Binder mutations against a Tepidiphilus RNA 2',3'-cyclic phosphodiesterase

The target is RNA 2',3'-cyclic phosphodiesterase from Tepidiphilus, possibly just one domain of it: MVERSGDRTKVRLFYALWPPRAWAQAWHEAARRWARGRIAVKVVPPERLHLTLVFVGDVPCERLGAFLALGAAMGAPPDEPLVLDRFECWGGPRVACLSGPPPQGAWARFIERLAQEARALGAKVEHRPFRPHVTLARKVSPEAFDASGLGLPLPLTWPAAGFRLIRSESGPEGLRYLTAGEFS

The starting design is a 64-residue minibinder: DKELAEELYDFIEWLYNNPDKEILFYKFNVTEEQYEEVLKALKNGEYPPSNDLAQKLQSYYFSL

Predicted structure:
């Protein structure tokens, strides 16, 4: 049949907090210093540093407007501090990340509402506790992980207001993130 | 890029062997055959992935 509906009929989306450029640079530089001598480790470049709120996944491209409207309807993220209080390795995905405890107040309600509304729009959002984190490095060996030497003061509070809808695209140089919308 | 294919392969293999692999099937509606097809392509060095499921899993992995 007609093939016009191929690889260009969908978009890949997630909602995230994006750090200010200066903070992204500082976190990246700390991760680079921490990773010295760890040959296999891949440090995340500053432009890819983020804190995922809700992973949406594939949706038909004509639904992009609905997810943008959802982001706008959510409005500003909560004033409640979102805290990252440790640097740790997650052995399954083999990442080293800044992470914090699951929030229990306004952030918990914000994430649950965003996830519920995304599901109502057709997204397959899993029912798991939100664990805030920023991946700083990948290909990290859990058995050799050592949190010392990062040099960032912890705990830290997420430094900026607003959140974004991000579109993921595969390209010849790997995955790219494009901001589809910003909400505040 | 063969290194990126290996990285994604390792993540997908870990998901399959995770005690919560039912989330993988719920979230991505994967059959065993589709899973094996994705791993085979990545093991052969295909990157960026052309397979639709592999692209979904790539997006998920790098959003972590």
């Amino acid at each position: 049949m007609v093939e016009r509906s191929g690889d260009r009929t969908k978009v890949r989306l997630f909602y995230a907090l994006w750090p200010p450029r200066a903070w992204a640079q500082a976190w990246h530089e700390a991760a680079r210093r921490w990773a010295r001598g760890r040959i296999a480790v891949k440090v995340v470049p500053p432009e890819r540093l983020h804190l995922t709120l809700v992973f949406v996944g594939d949706v038909p491209c004509e639904r992009l407007g609905a997810f943008l409207a959802l982001g706008a309807a959510m409005g500003a993220p909560p004033d409640e501090p979102l805290v990252l209080d440790r640097f740790e390795c997650w052995g399954g995905p083999r990442v080293a990340c800044l992470s914090g405890p699951p929030p229990q107040g306004a952030w918990a309600r914000f994430i649950e509402r965003l996830a519920q509304e995304a599901r109502a729009l057709g997204a397959k959002v899993e029912h798991r506790p939100f664990r805030p984190h920023v991946t700083l490095a990948r290909k990290v060996s859990p058995e050799a992980f050592d949190a010392s030497g990062l040099g960032l003061p912890l705990p830290l509070t997420w430094p900026a207001a607003g959140f974004r809808l991000i579109r993921s695209e595969s390209g010849p140089e790997g995955l790219r993130y494009l901001t589809a919308g910003e909400f505040s | 890029d063969k290194e990126l294919a290996e990285e994604l392969y390792d993540f997908i293999e870990w998901l399959y062997n995770n005690p919560d692999k039912e989330i993988l099937f719920y979230k991505f509606n994967v059959t065993e055959e589709q899973y094996e097809e994705v791993l085979k392509a990545l093991k052969n060095g295909e990157y960026p992935p052309s397979n639709d499921l592999a692209q979904k899993l790539q997006s998920y992995y790098f959003s972590l």

All structures and binding outcomes here are computed predictions, with no measured affinity behind them.

We begin with E7S and Y26F in the binder. Predicted binding is diminished relative to the starting design, which remains our reference. E7, in helix 1, lies against target R138 and K139, a natural setting for an acid, while Y26, in helix 2, only grazes target K124, V125 and E126. The variant cannot be placed with confidence, so we cannot read its contacts or say which mutation is responsible.

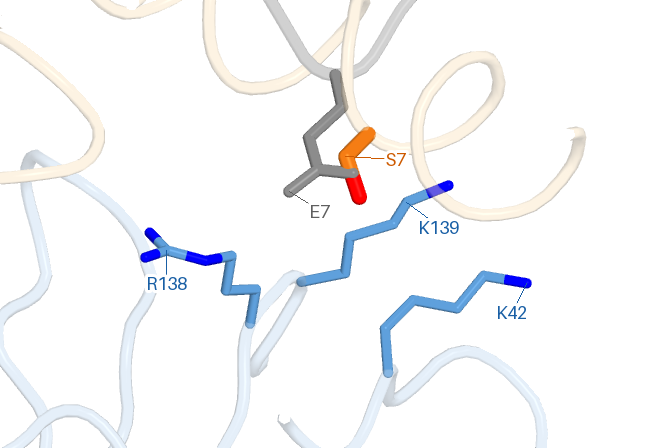
E7S near target K42, R138 and K139, with the variant laid onto the earlier pose; in close-ups the old side chain is gray, the new one orange and target residues blue. Throughout, dashed lines are the polar contacts of just the one model drawn; the discussion ignores those that don't recur across predictions.

The next step combines E7S, Y26H and Q55A, and the predicted effect is to weaken binding. Q55, in helix 4, packs against target R12 and hydrogen-bonds to it, which alanine's methyl could not reproduce. Again the placement is too uncertain to interpret. The shared E7S makes loss of that acid a reasonable suspect in both steps, but it is never tested alone. The reference stays.

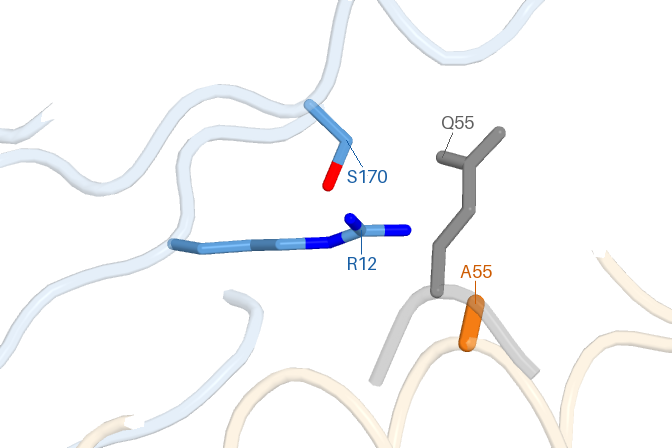
Q55A with target R12 and S170.

S59A, on its own, is predicted to outperform the reference. In helix 4, S59 packs against target F55 and hydrogen-bonds to target S168. Alanine keeps the packing and gives up the hydrogen bond, so that bond is evidently dispensable. Plausibly a methyl suits the neighboring aromatic ring better than a hydroxyl that must shed its water, and alanine also favors a helix. A59 is carried forward.

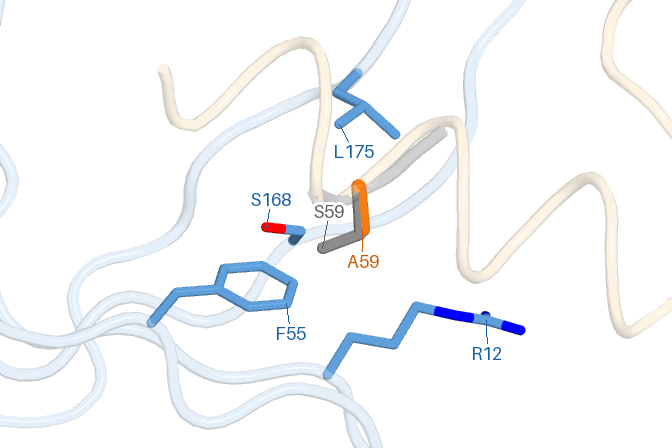
S59A with target R12, F55, S168 and L175.

In the Q55R, K56S variant, predicted recognition of the target improves over the reference. R55 still packs against target R12, though without the glutamine's hydrogen bond. One position along helix 4, K56 merely rests against target D58, whereas the shorter S56 hydrogen-bonds to it. Around them, binder A59 now reaches target R12, binder L64 adds a backbone hydrogen bond to target R138, and binder D52 no longer sits close to the like charge of target D58. The helix seems to seat better, though the credit belongs to the pair. Both mutations enter the reference.

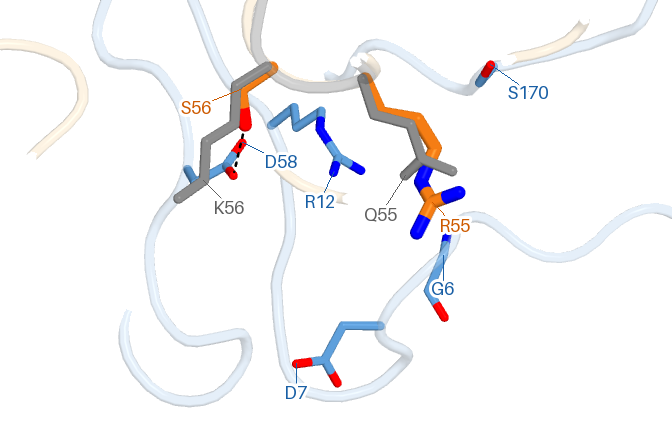
Q55R and K56S with target G6, D7, R12, D58 and S170.

Here we examine Y26D with Q58R. Modelled binding is diminished, and neither is kept. D26 replaces the tyrosine's packing on target K124 with a salt bridge. In helix 4, Q58 hydrogen-bonds to target S170 and packs on target L175, but R58 makes only glancing contact with target G174 and L175. Binder Y60 gains packing on target E126, while A59 loses target R12. My inference is that an exposed salt bridge does not repay the loss of a well-fitted glutamine, although the two mutations are not separated.

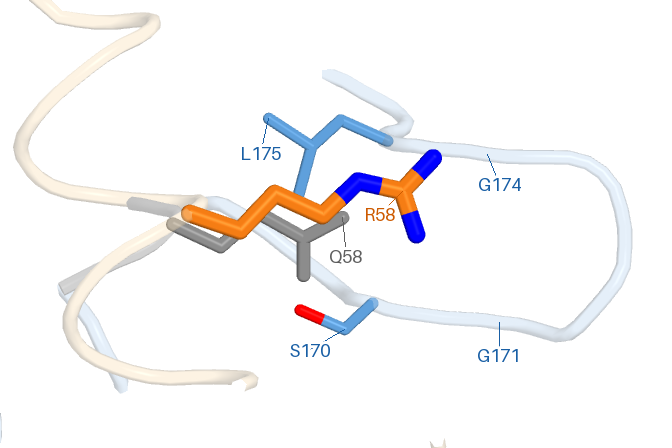
Q58R with target S170, G171, G174 and L175.

The predicted effect of P19E is to strengthen binding. P19 sits in the loop after helix 1 and has no persistent contact with the target. Glutamate adds both reach and negative charge, and forms a salt bridge with target R128. That new pairing, at no apparent cost in other contacts, is the likely source of the gain. E19 joins the reference.

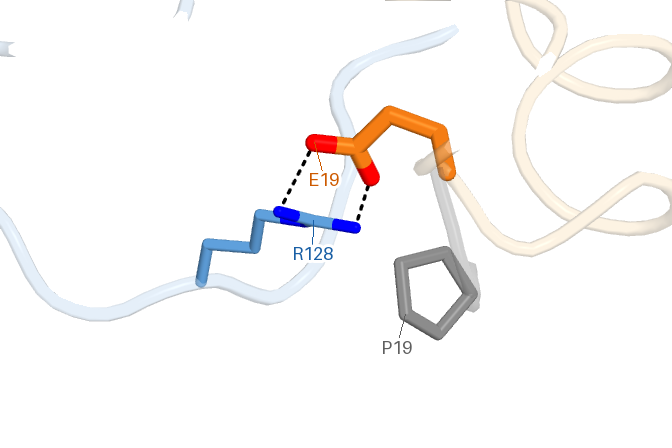
P19E with target R128, the old binder laid onto the new pose.

Set against the reference, W14Y is predicted to underperform. W14, in helix 1, packs on G92 in a target loop, and tyrosine does the same. Elsewhere, binder K27 loses its salt bridge with target E126. Glycine leaves its backbone exposed for a flat ring to cover, and the larger indole may simply cover it better, but the local contacts alone do not explain the difference. We keep W14.

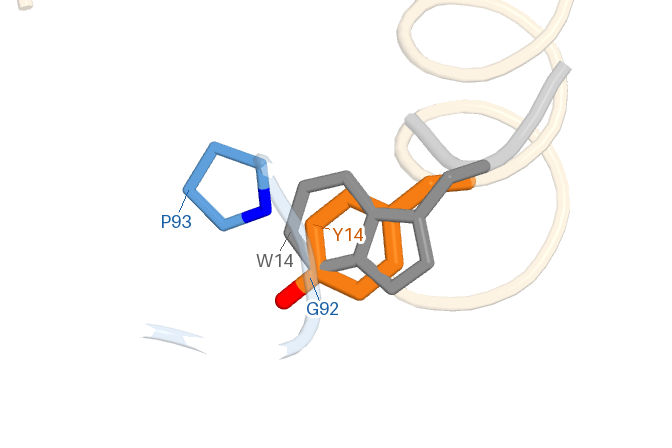
W14Y with target G92 and P93.

In the K27F variant, predicted recognition is far poorer than in the reference. K27, in helix 2, does two jobs: its aliphatic stem packs on target F55 and E126, and its amine forms a salt bridge with that glutamate. F27 loses both the bridge and target F55, lying instead along target K124 through H127. The neighborhood rearranges too. Binder E19 loses target R128, which binder D20 and I23 now engage, and Y26 leaves target K124. Binder E3 gains a salt bridge with target K42, but the new contacts apparently fail to compensate for a poorly seated ring. The reference is unchanged.

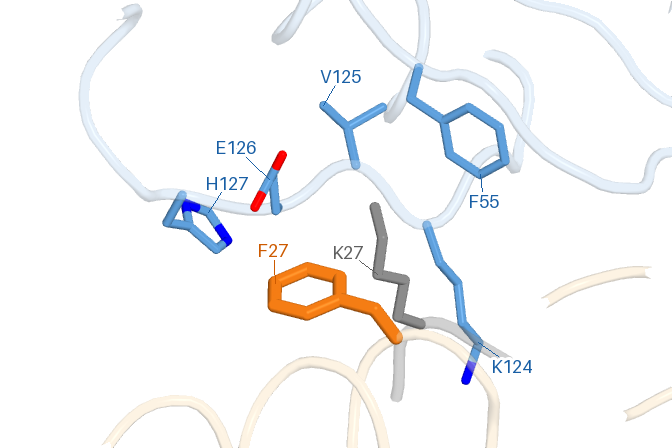
K27F with target F55, K124, V125, E126 and H127.

Now consider Y26E. Predicted binding is essentially unaffected. The glutamate exchanges tyrosine's packing on target K124 for a salt bridge, binder Y60 gains packing on target E126, and K27 slips off target F55. It looks like an even trade. Since an acid can be tolerated here, suspicion in the earlier Y26D, Q58R pair leans toward Q58R, though aspartate is shorter and the background differs. Y26 stays.

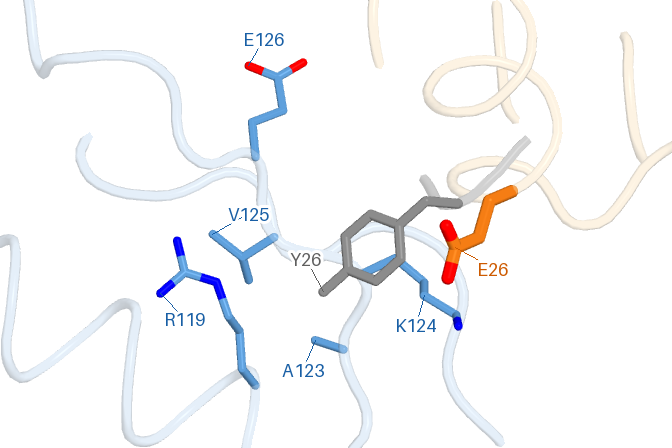
Y26E with target R119, A123, K124, V125 and E126.

What W14N does to binding, in the model, is weaken it. Asparagine hydrogen-bonds to the backbone of target G92 in place of the tryptophan's packing, and binder E19 loses its salt bridge with target R128. A polar contact that competes with water seems a poor substitute for a broad ring, so the mutation is dropped.

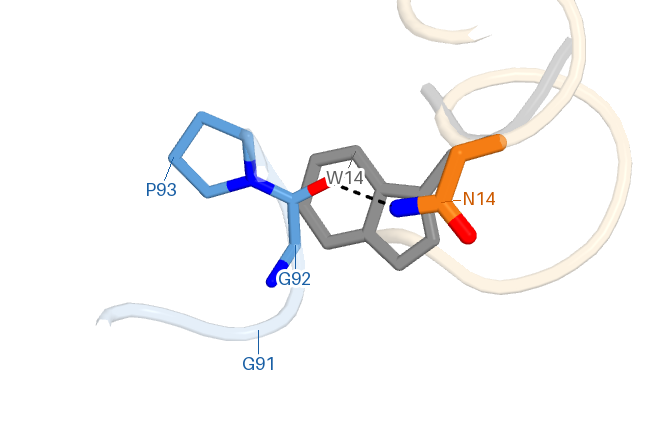
W14N with target G91, G92 and P93.

W14Q is predicted to fall far short of the reference. Glutamine only brushes target G91, G92 and R94, offering neither the tryptophan's packing nor the asparagine's hydrogen bond, and binder Y26 loses its packing on target K124. Together, the replacements at this position suggest that the loop prefers a large, flat surface, with the heaviest penalty when nothing engages it firmly. W14 is retained.

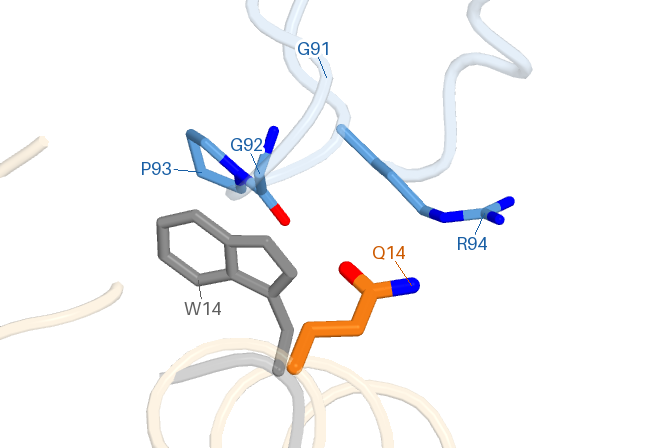
W14Q with target G91, G92, P93 and R94.

In the variant carrying K27F, R55Q and S56K, modelled recognition is far poorer than in the reference. F27 again lies on target K124, V125 and E126, without target F55 or the salt bridge. The other two mutations restore the starting residues. Q55 regains its hydrogen bond to target R12 but lacks the salt bridge that R55 makes with target D7 in the current reference, and K56 returns to packing on target D58 without hydrogen-bonding to it. K27F alone already carries a large predicted penalty, so we learn little about the reversions. None is kept.

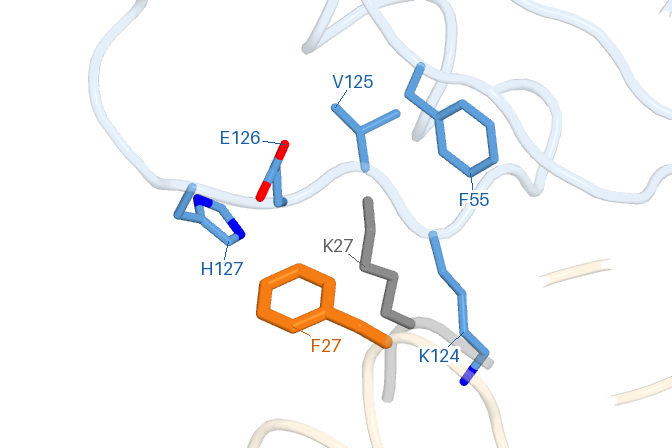
K27F with target F55, K124, V125, E126 and H127.

Here D10E is paired with K27F. Predicted binding is greatly diminished. D10, in helix 1, has no lasting target contact, and the longer glutamate only just reaches target K139. F27 once more trades target F55 and the salt bridge for packing along target K124 to E126. Binder E7 gains packing on target R138, while Y26 loses target K124. This resembles K27F alone, with no sign of rescue, and the reference stands.

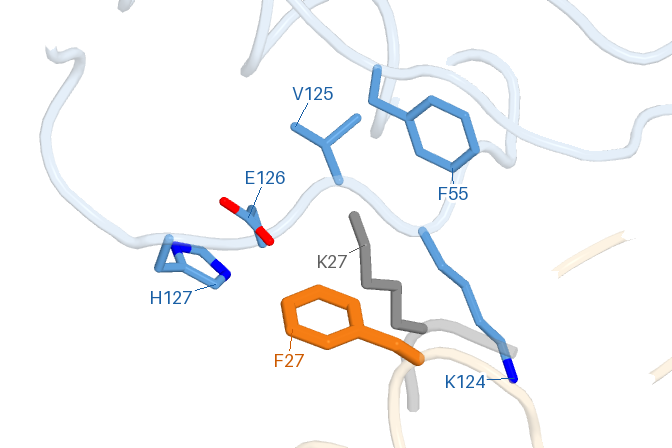
K27F beside target F55 and the stretch from K124 to H127.

The combined effect of I12G, K27F and N29S is to strengthen predicted binding. This time F27 packs on target F55 and K124, although the salt bridge is still gone. In the loop after helix 2, N29 has no regular target contact, whereas S29 hydrogen-bonds to target K124. Binder Y26 adds a backbone hydrogen bond to the same lysine, Y60 packs on target E126, and E3 pairs with target K42, while binder P48 loses target G171 and P172.

Position 12, in helix 1, makes no sustained target contact before or after. Removing its bulk might let the helices settle differently, or S29 might steady the ring's position, but neither is isolated. Phenylalanine at 27 thus appears to depend on its surroundings, being favored only in the variant where it reaches target F55. All three mutations are carried forward.

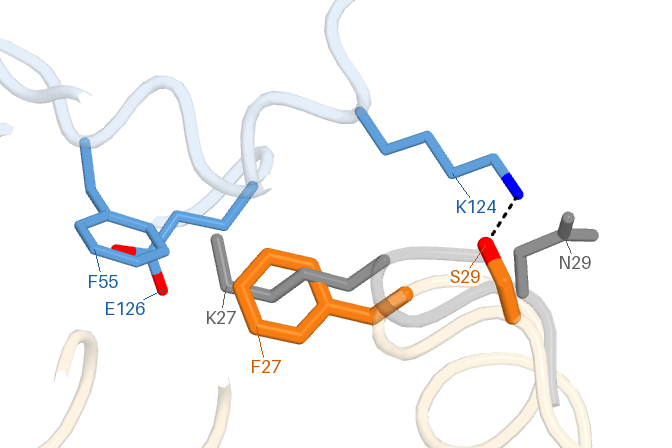
K27F and N29S with target F55, K124 and E126.

Taken together, E3A, R55H and F62Y roughly match the reference in predicted binding. A3, in helix 1, gives up the salt bridge with target K42. H55 preserves the arginine's packing on target R12 and S170 and its backbone hydrogen bond to the latter. Y62, in helix 4, likewise keeps the packing on target R138 and L175 and the backbone hydrogen bonds to target R138 and Y177. Backbone bonds can survive a change of side chain, which may explain the tolerance, though offsetting effects are possible. The reference stays.

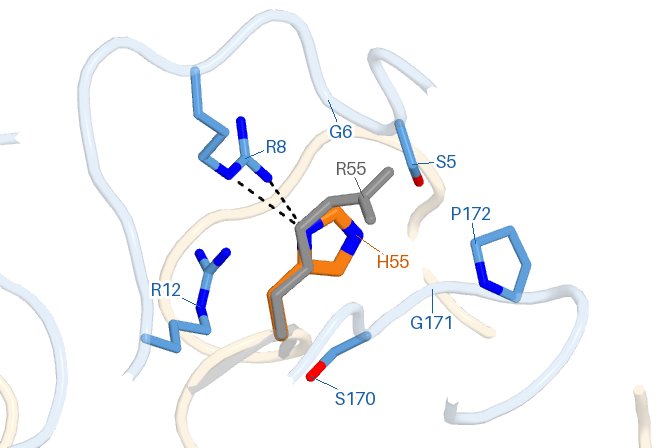
R55H with target S5, G6, R8, R12, S170, G171 and P172.

In the Q58L, L64D variant, predicted recognition is far poorer than in the reference, and the binder adopts a different pose. Q58 packs on target S170 and hydrogen-bonds to the backbone of target G171 and G174; leucine has no polar group for this and finds no stable contact. The C-terminal L64 packs on target P93 and makes backbone hydrogen bonds to target T135 and R138, while D64 has only a backbone bond to target R48. Both anchors are lost, and either mutation could be driving the shift. Neither is kept.

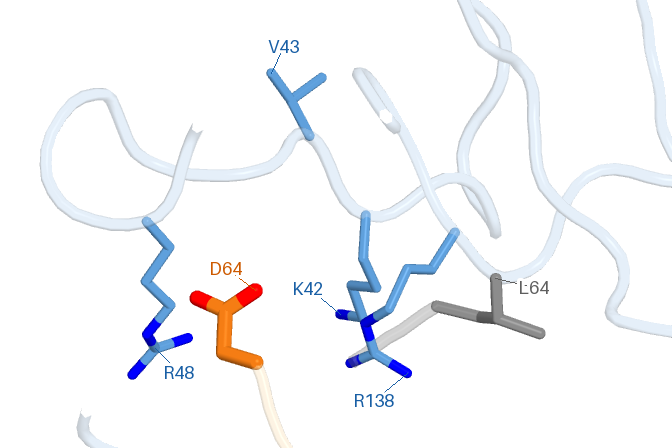
L64D with target K42, V43, R48 and R138, the old binder laid onto the new pose.

The best design overall carries I12G, P19E, K27F, N29S, Q55R, K56S and S59A, and is predicted to bind far better than the start, with a confidently modelled interface: DKELAEELYDFGEWLYNNEDKEILFYFFSVTEEQYEEVLKALKNGEYPPSNDLARSLQAYYFSL

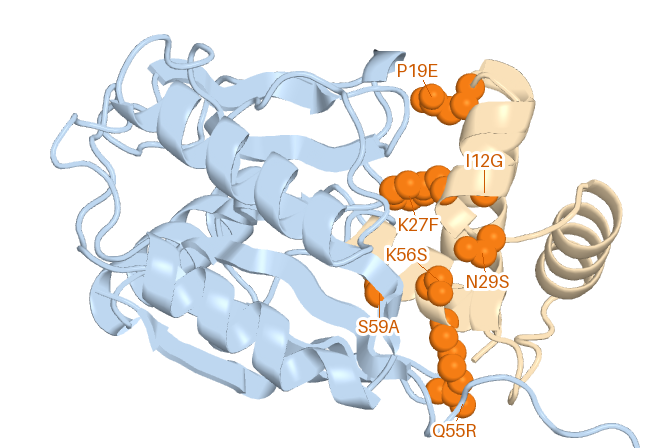
The whole final complex, target pale blue and binder pale orange, with side chains that differ from the start as orange spheres.

The predictions favor a binder that rests mainly on helix 4 and its tail. Binder Y61 through L64 make backbone hydrogen bonds to target H50, T52, T135, R138 and Y177, while the ring at 62, phenylalanine or apparently tyrosine, covers target L175, and L64 packs on target P93. Earlier in the helix, the favored arrangement has D52 pairing with target R12, arginine or perhaps histidine at 55, serine at 56 for target D58, glutamine at 58 for the target loop after S170, and alanine at 59 against target F55, which binder Y60 and S63 also contact.

Around that core, the predictions favor tryptophan at 14 over target G92, and probably an acid at 7 near target K42 and K139. Glutamate at 19 helps when introduced, although its bridge to target R128 is absent from the final model. Position 26 accepts tyrosine or glutamate beside target K124. Position 27 suits lysine, or phenylalanine when accompanied by G12 and S29. What the predictions argue against is shrinking W14, introducing F27 without those companions, and, less certainly because they are changed only in combination, giving up E7, Q58 or the nonpolar L64.